# Substitutions in a minibinder against a DUF86 protein

A lone phenylalanine is the only aromatic residue in this site on the DUF86 domain-containing protein from Dethiobacter alkaliphilus. Around it, a mostly helical surface mixes leucines and valines with charged and polar side chains. The binder is a 77-residue minibinder. Nothing here has been tested experimentally: all structures and effects on binding are model predictions.

Target sequence: MVVRYHGAEDFIRDLALFDEVMGDWRRYRETVSLRQLLENRDTRNMVLYSMLITFQSVMRCSHHVIIKNYLPKPGTYEETFLILRKAGLLESSFADKLAGLVSYRQALVNSPQAVDLREIYEVLSNDLQVLELYRVKLEALMKDEE

Starting binder: MKKLIEKYIKKIEELLKDHDEESEEILKEMKEFLEENKDSDDPNAILDGLIAFYEKIYGKKDGDDIFKLILEFGKEA

Predicted structure:
């Protein structure tokens, strides 16, 4: 008998938080222009922080999958998706896309003034769909079999 | 699961009636994939296959209908 998985309630909470931050991302995608991102420091900081906490939320949710499947602890955000790919839990190209997306976290933490804001705008504009698909995949991966 | 797959085959057939040639090819491939897997009892494998089609349309203007179809399937599975 497997010891009760204490993380089930934690996963539900982490997933709800992920949904909240995706909602913020969606709102910013719809309301923030490239000009505002380039010229308005307060708006810029708001968007960059929103992305940062979104990537953190992605990692919290993903670690539940790692633990449930007895997989090795990743050393980086990106390695999480390599581990999931190797375990057959994520399709290869999708895992690579997710790894590329979360790799922005390092730059956002270390050198936010040096990030390419035009590239950030492309991420804000286009990559919510990747997060939405991953949200659905996370739920499927954490679903208890029978 | 077969019932859900059949539902989405029909949704693809409706999309095929009104779309451009590039989307038509992707939609036909998706339909064929679902037909080949209509007896599957593994929703995660079906979802993974559908997500792979999303990678073919990522960044393309006409991909919204395909993305929404995949997202809806994933939510219902």

The binder meets the target mainly through its third and fourth helices. On helix 3, I51 rests against the target's phenylalanine, F94, while Y54 lies on target Q129 and L133, and D48 forms a salt bridge with target K137. Binder Y58, in the following loop, hydrogen-bonds to target K97 and D127. From helix 4, F67, I70 and L71 together cover target Q129, E132, L133 and V136.

Each mutant is compared with the parent sequence, meaning the best design up to that point. Substitutions are always in the binder.

## I51F + Y58N + F67N

The mutant I51F + Y58N + F67N ranks far lower than the parent sequence. It has no reliable modelled placement, so only the old contacts can be read. I51 touches target F94, Y58 bonds to K97 and D127, and F67 covers Q129, E132 and L133. Two large rings give way to short amides while position 51 gains bulk, and any of these changes could be responsible.

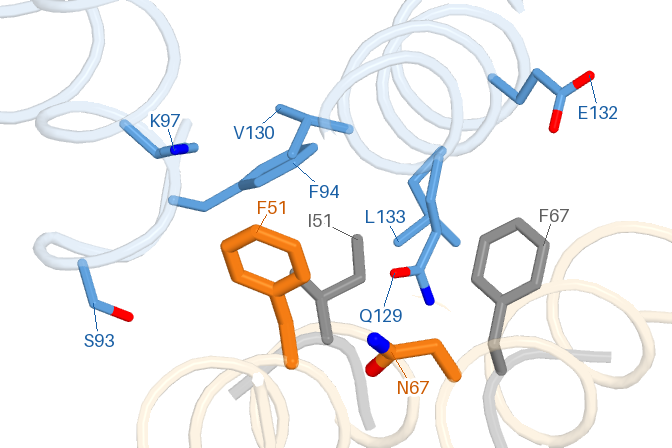
I51F and F67N near target F94, Q129, E132 and L133, with old side chains in gray, new ones in orange and target residues in blue. In every panel, a dashed line is a polar contact in that particular model; only those that persist from model to model count as bonds in the text.

## S23A + D48N + F67Y

With S23A + D48N + F67Y, predicted affinity falls sharply, and the pose becomes uncertain. S23, on helix 2, has no lasting contact with the target in the parent sequence. D48N removes the charge that pairs with target K137, and F67Y adds a hydroxyl to the ring lying on Q129, E132 and L133. Their separate effects are unknown.

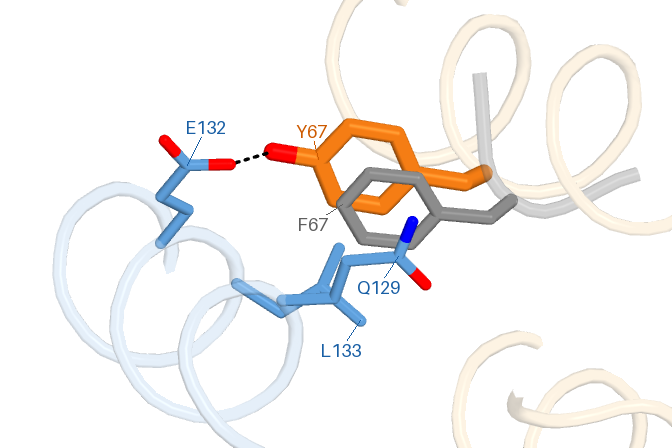
F67Y beside target Q129, E132 and L133.

## G74I

G74I alone makes a much poorer predicted binder. The glycine, on helix 4, only grazes target V136, and the model cannot place the mutant with confidence. A branched side chain may simply need more room than there is where this helix approaches the target.

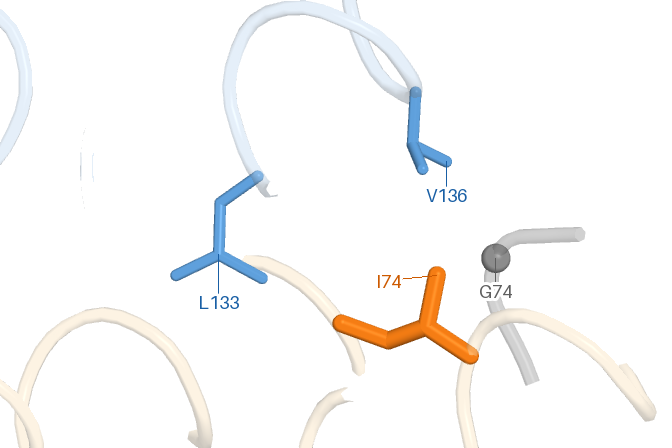
G74I with target L133 and V136.

## I51V

I51V comes out behind in the prediction, with no dependable pose. Valine keeps the branching and nonpolar character of isoleucine but is one carbon shorter. The likely cost is reach, since helix 3 uses this side chain to meet target F94.

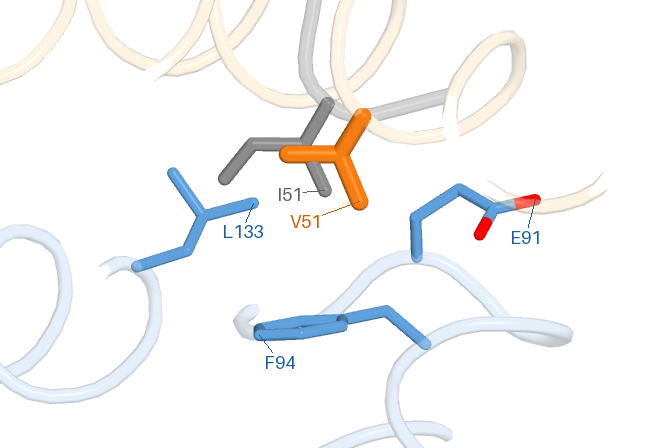
I51V with target E91, F94 and L133.

## I51F + A52D + F67I

The combination I51F + A52D + F67I is predicted to destabilize the complex severely. A52 sits against target E91, so an aspartate there could bring two negative charges together. Position 51 also puts a larger side chain next to F94, and position 67 loses the flat ring that spans Q129, E132 and L133. With the binding mode unresolved, these remain possibilities.

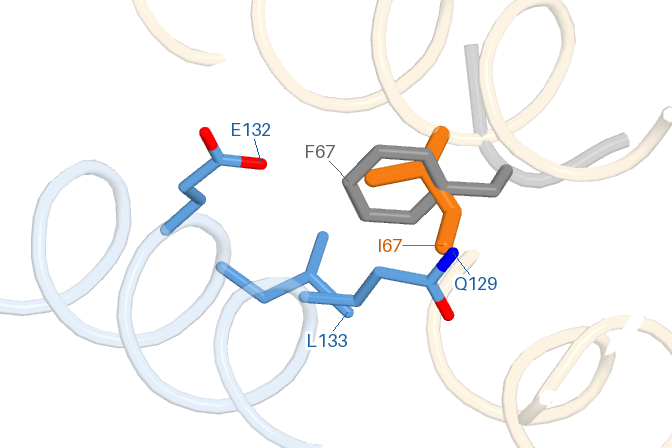
F67I beside target Q129, E132 and L133.

## F67P

F67P ranks far below the parent sequence and yields no trustworthy pose. Proline removes the ring that covers target Q129, E132 and L133. It also lacks the backbone NH used in helical hydrogen bonding, so the loss could reflect a distorted helix 4 as well as missing contact.

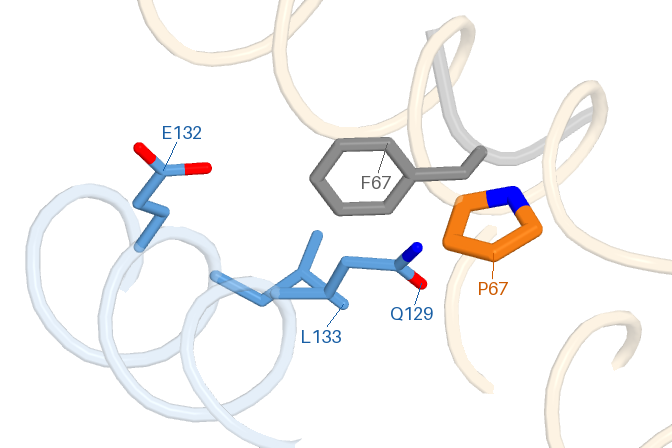
F67P with target Q129, E132 and L133.

## E55D + F67R + K68E

Predicted affinity drops steeply for E55D + F67R + K68E, whose position on the target is uncertain. In the parent sequence, E55 just brushes target S93, F94 and K97, and K68 makes no consistent contact. F67R is the obvious suspect because it puts a charge beside target L133, even though E132 offers a possible partner. The other two substitutions cannot be excluded.

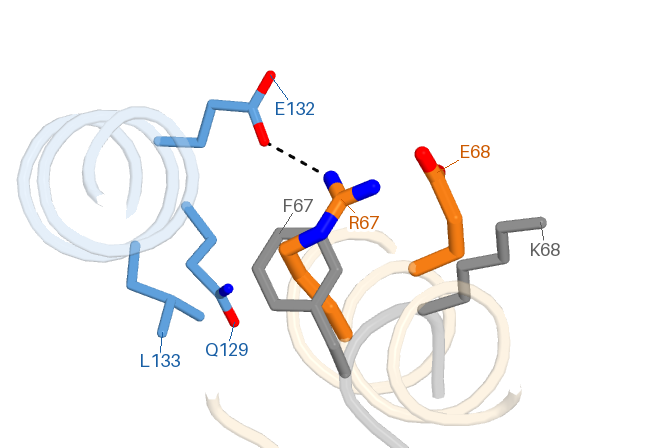
F67R and K68E, shown with target Q129, E132 and L133.

## I51T

I51T leaves the design far behind in the prediction, without a settled pose. Threonine is about the size of valine but carries a hydroxyl in place of one methyl. That it fares worse than valine suggests that the contact with target F94 depends on nonpolar character as well as length.

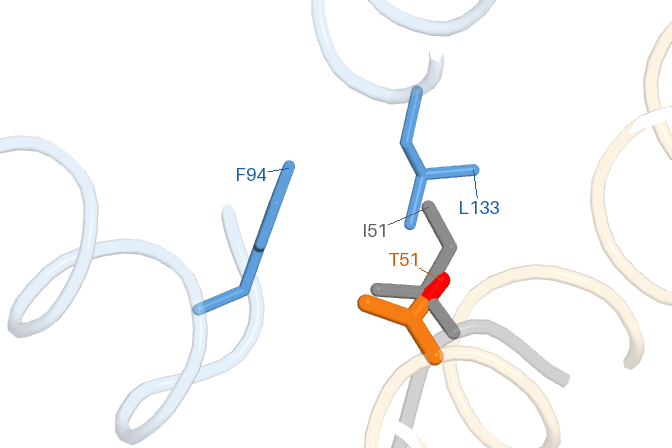
I51T near target F94 and L133.

## Y54F

Y54F is a much better predicted binder and becomes the parent sequence. Removing the hydroxyl gives up a hydrogen bond to target Q129, but the ring stays against Q129 and L133 and now also meets V130. Elsewhere, binder Y58 gains contact with V130, and L71 with L133.

A plausible reading is that this patch suits a wholly nonpolar ring. A partly buried hydroxyl must shed water, and its hydrogen bond does not always repay that cost.

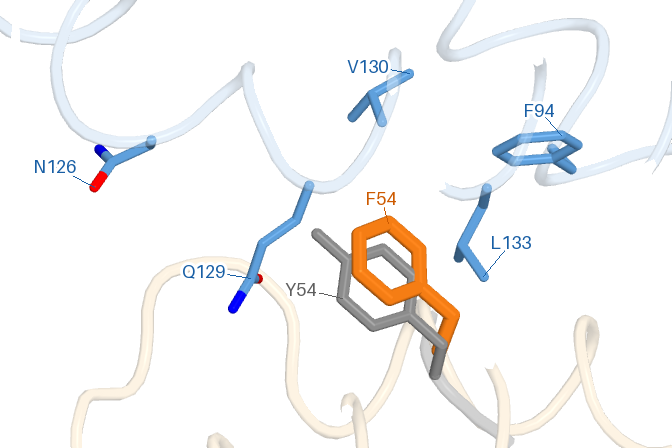
Y54F among target F94, N126, Q129, V130 and L133.

## N44H + D48N + I51M

N44H + D48N + I51M ranks about level with the parent sequence, which is retained. H44 rests on target A140, which the asparagine only skims in the current parent. N48 replaces the salt bridge to K137 with a hydrogen bond and also touches E91. M51 keeps F94 and extends to L133 and K137.

Binder F54 picks up F94, while F67 loses L133. Gains and losses may cancel here, and the added contacts bring no net predicted benefit.

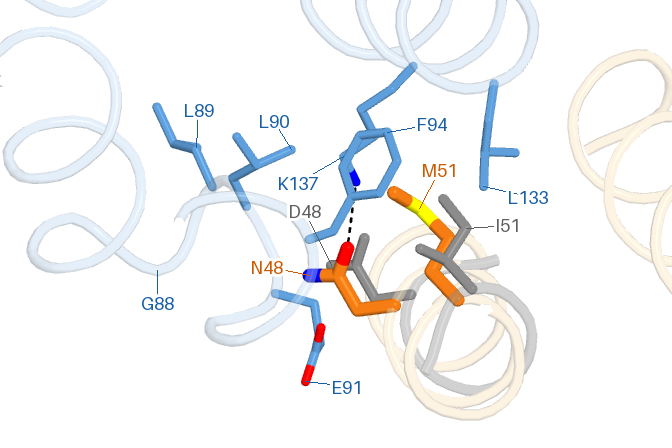
I51M and D48N with target L90, E91, F94, L133 and K137.

## Y58Q

On its own, Y58Q lowers predicted affinity. The tyrosine lies along target K97, N126, D127 and V130 and hydrogen-bonds to D127, whereas glutamine makes only a hydrogen bond to Q129.

The rest of the interface shifts too. Binder N44 and L47 gain contacts around target V136, K137 and A140, but A52 loses E91, F54 loses V130, and D64 loses its bond to Q129. Giving up the broad surface of the ring probably outweighs the gains. Y58 stays for now.

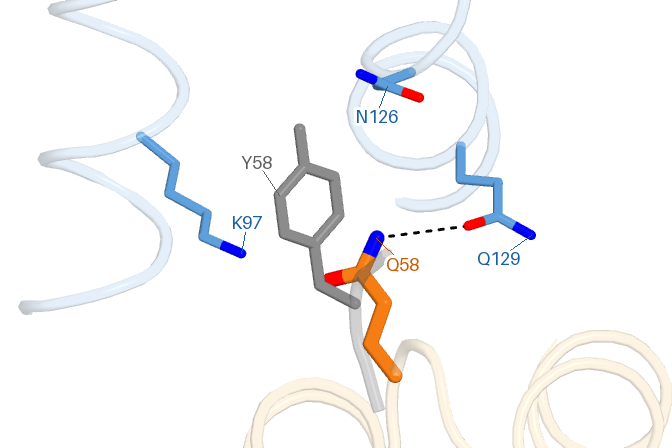
Y58Q with target K97, N126 and Q129, the old binder laid onto the new pose.

## D48N + E55M + Y58Q

D48N + E55M + Y58Q comes out ahead in the prediction, and all three substitutions are carried forward. N48 trades the salt bridge for hydrogen bonds to target K137 and the backbone of L89, and touches L90. M55 exchanges the glutamate's hydrogen bond to S93 for contact along S93, F94 and K97. Q58 gives up the tyrosine's contacts and bonds to the backbone of N126.

Binder N44 and L47 gain contacts as in the previous mutant, while F54 loses V130 and L71 loses E132 and L133. Since Y58Q alone ranks lower, the gain seems to need one or both of its companions. Methionine may cover some of the surface on K97 that tyrosine vacates, but its contribution is not isolated.

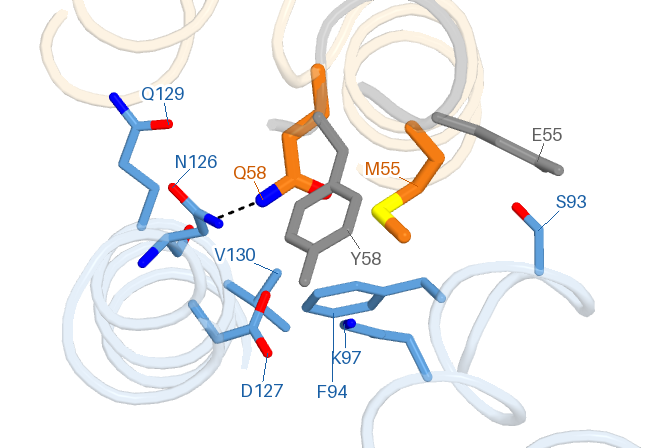
Y58Q and E55M with target S93, F94, K97, N126 and D127.

## N48W + A52N + F67K

A far lower rank follows from N48W + A52N + F67K, and no convincing pose emerges. Tryptophan replaces the small amide that links target L89 and K137, and asparagine enlarges the side chain against E91. Lysine puts a charge where F67 meets Q129, E132 and L133. Crowding and lost nonpolar contact are both plausible.

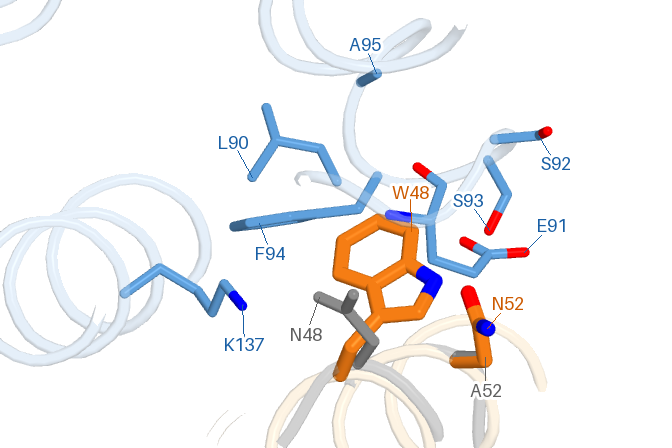
N48W and A52N near target L90, E91 and K137, the mutant laid onto the earlier design's pose.

## N44H + I51M + G63M

N44H + I51M + G63M is predicted to stabilize the complex and becomes the new parent sequence. H44 loses a backbone hydrogen bond to target K137 but touches L141 as well as A140. M51 meets F94, L133 and K137, just as isoleucine does by this stage. Loop position 63 has no persistent target contact as either glycine or methionine.

Binder N48 moves its hydrogen bond from the backbone of L89 to that of G88 and gains E91. F54 reaches F94, while L47 loses V136 and F67 loses L133. These contacts do not clearly explain the gain. H44 and M51 also appear in the earlier mutant that ranks level, so the changed background or M63 may matter.

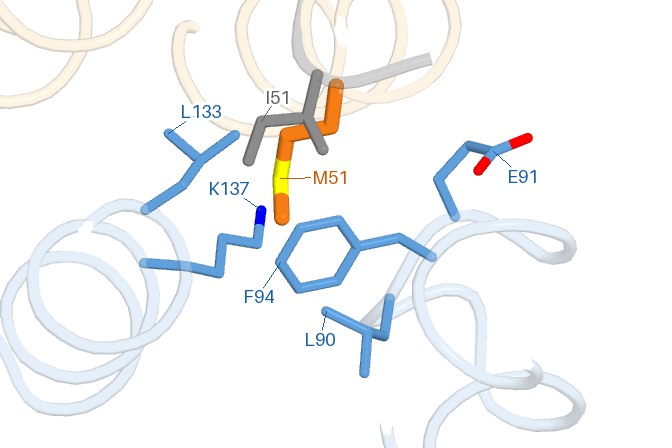
I51M with target F94, L133 and K137.

## N48Y

N48Y sends predicted affinity sharply down. The tyrosine lies against target L90 and E91, but the hydrogen bonds to K137 and the backbone of G88 both disappear. This position appears to need a compact polar group that can bond to the lysine, and surface contact from a ring does not compensate.

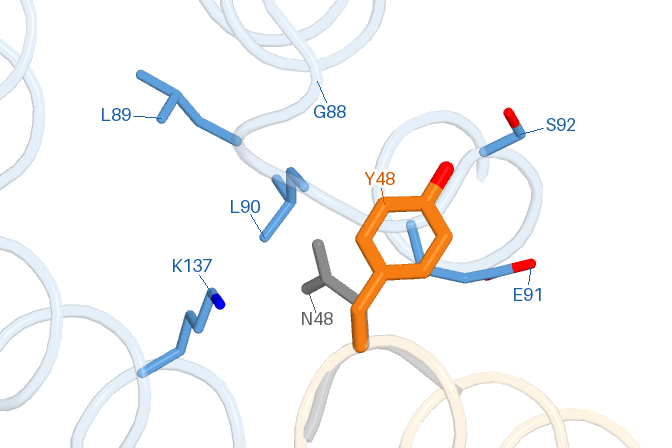
N48Y with target G88, L90, E91 and K137.

## L47D + M51L + F54H

The mutant L47D + M51L + F54H is a far poorer predicted binder, and its placement is unreliable. L47D swaps a nonpolar contact with target K137 for a short, charged group. M51L changes the shape of the side chain touching F94, L133 and K137. F54H puts a polar ring against F94, Q129, V130 and L133. That would fit the preference suggested by Y54F, though the effects cannot be separated.

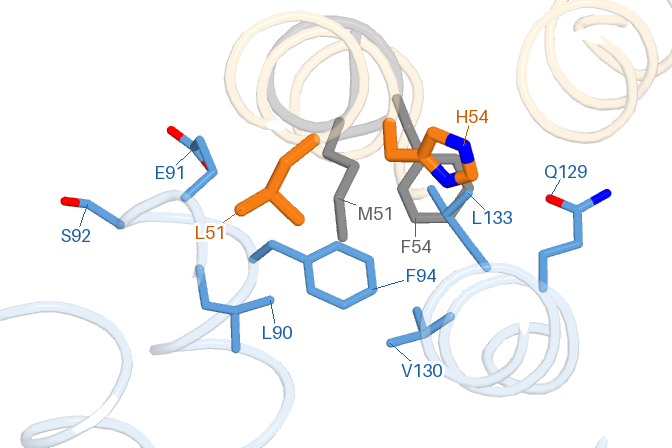
F54H and M51L with target F94, Q129, V130 and L133, the mutant laid onto the earlier design's pose.

## The resulting design

The best design carries N44H + D48N + I51M + Y54F + E55M + Y58Q + G63M. It ranks far higher than the starting binder, and its interface is modelled with confidence.

Final binder: MKKLIEKYIKKIEELLKDHDEESEEILKEMKEFLEENKDSDDPHAILNGLMAFFMKIQGKKDMDDIFKLILEFGKEA

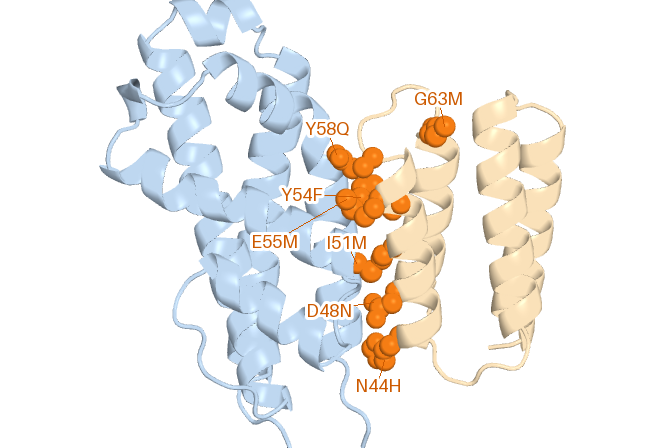
The whole final complex, with the target in pale blue, the binder in pale orange and side chains that differ from the start as orange spheres.

## What this target wants

The predictions favor a nonpolar center on helix 3, covering target F94, V130 and L133. Phenylalanine at binder position 54 has the clearest support, outranking tyrosine despite the lost hydrogen bond. Position 51 suits isoleucine or methionine, while the shorter valine and especially the polar threonine rank lower.

At the rim, the predictions favor a small hydrogen-bonding side chain at 48, aspartate or asparagine, facing target K137. Position 58 works as tyrosine, or as glutamine toward N126 and D127 when accompanied by N48 and M55. M55 lies along target S93, F94 and K97, and H44 reaches A140 and L141. Both are supported only in combinations, as is M63, which lacks a stable contact.

On helix 4, the predictions favor keeping F67 against target Q129 and E132, with I70 and L71 covering L133 and V136. Every mutant that replaces F67 ranks far lower, although only proline is tried alone. Other choices to avoid are a bulky ring at 48, isoleucine in place of G74 and, more tentatively, added polar groups in the nonpolar center.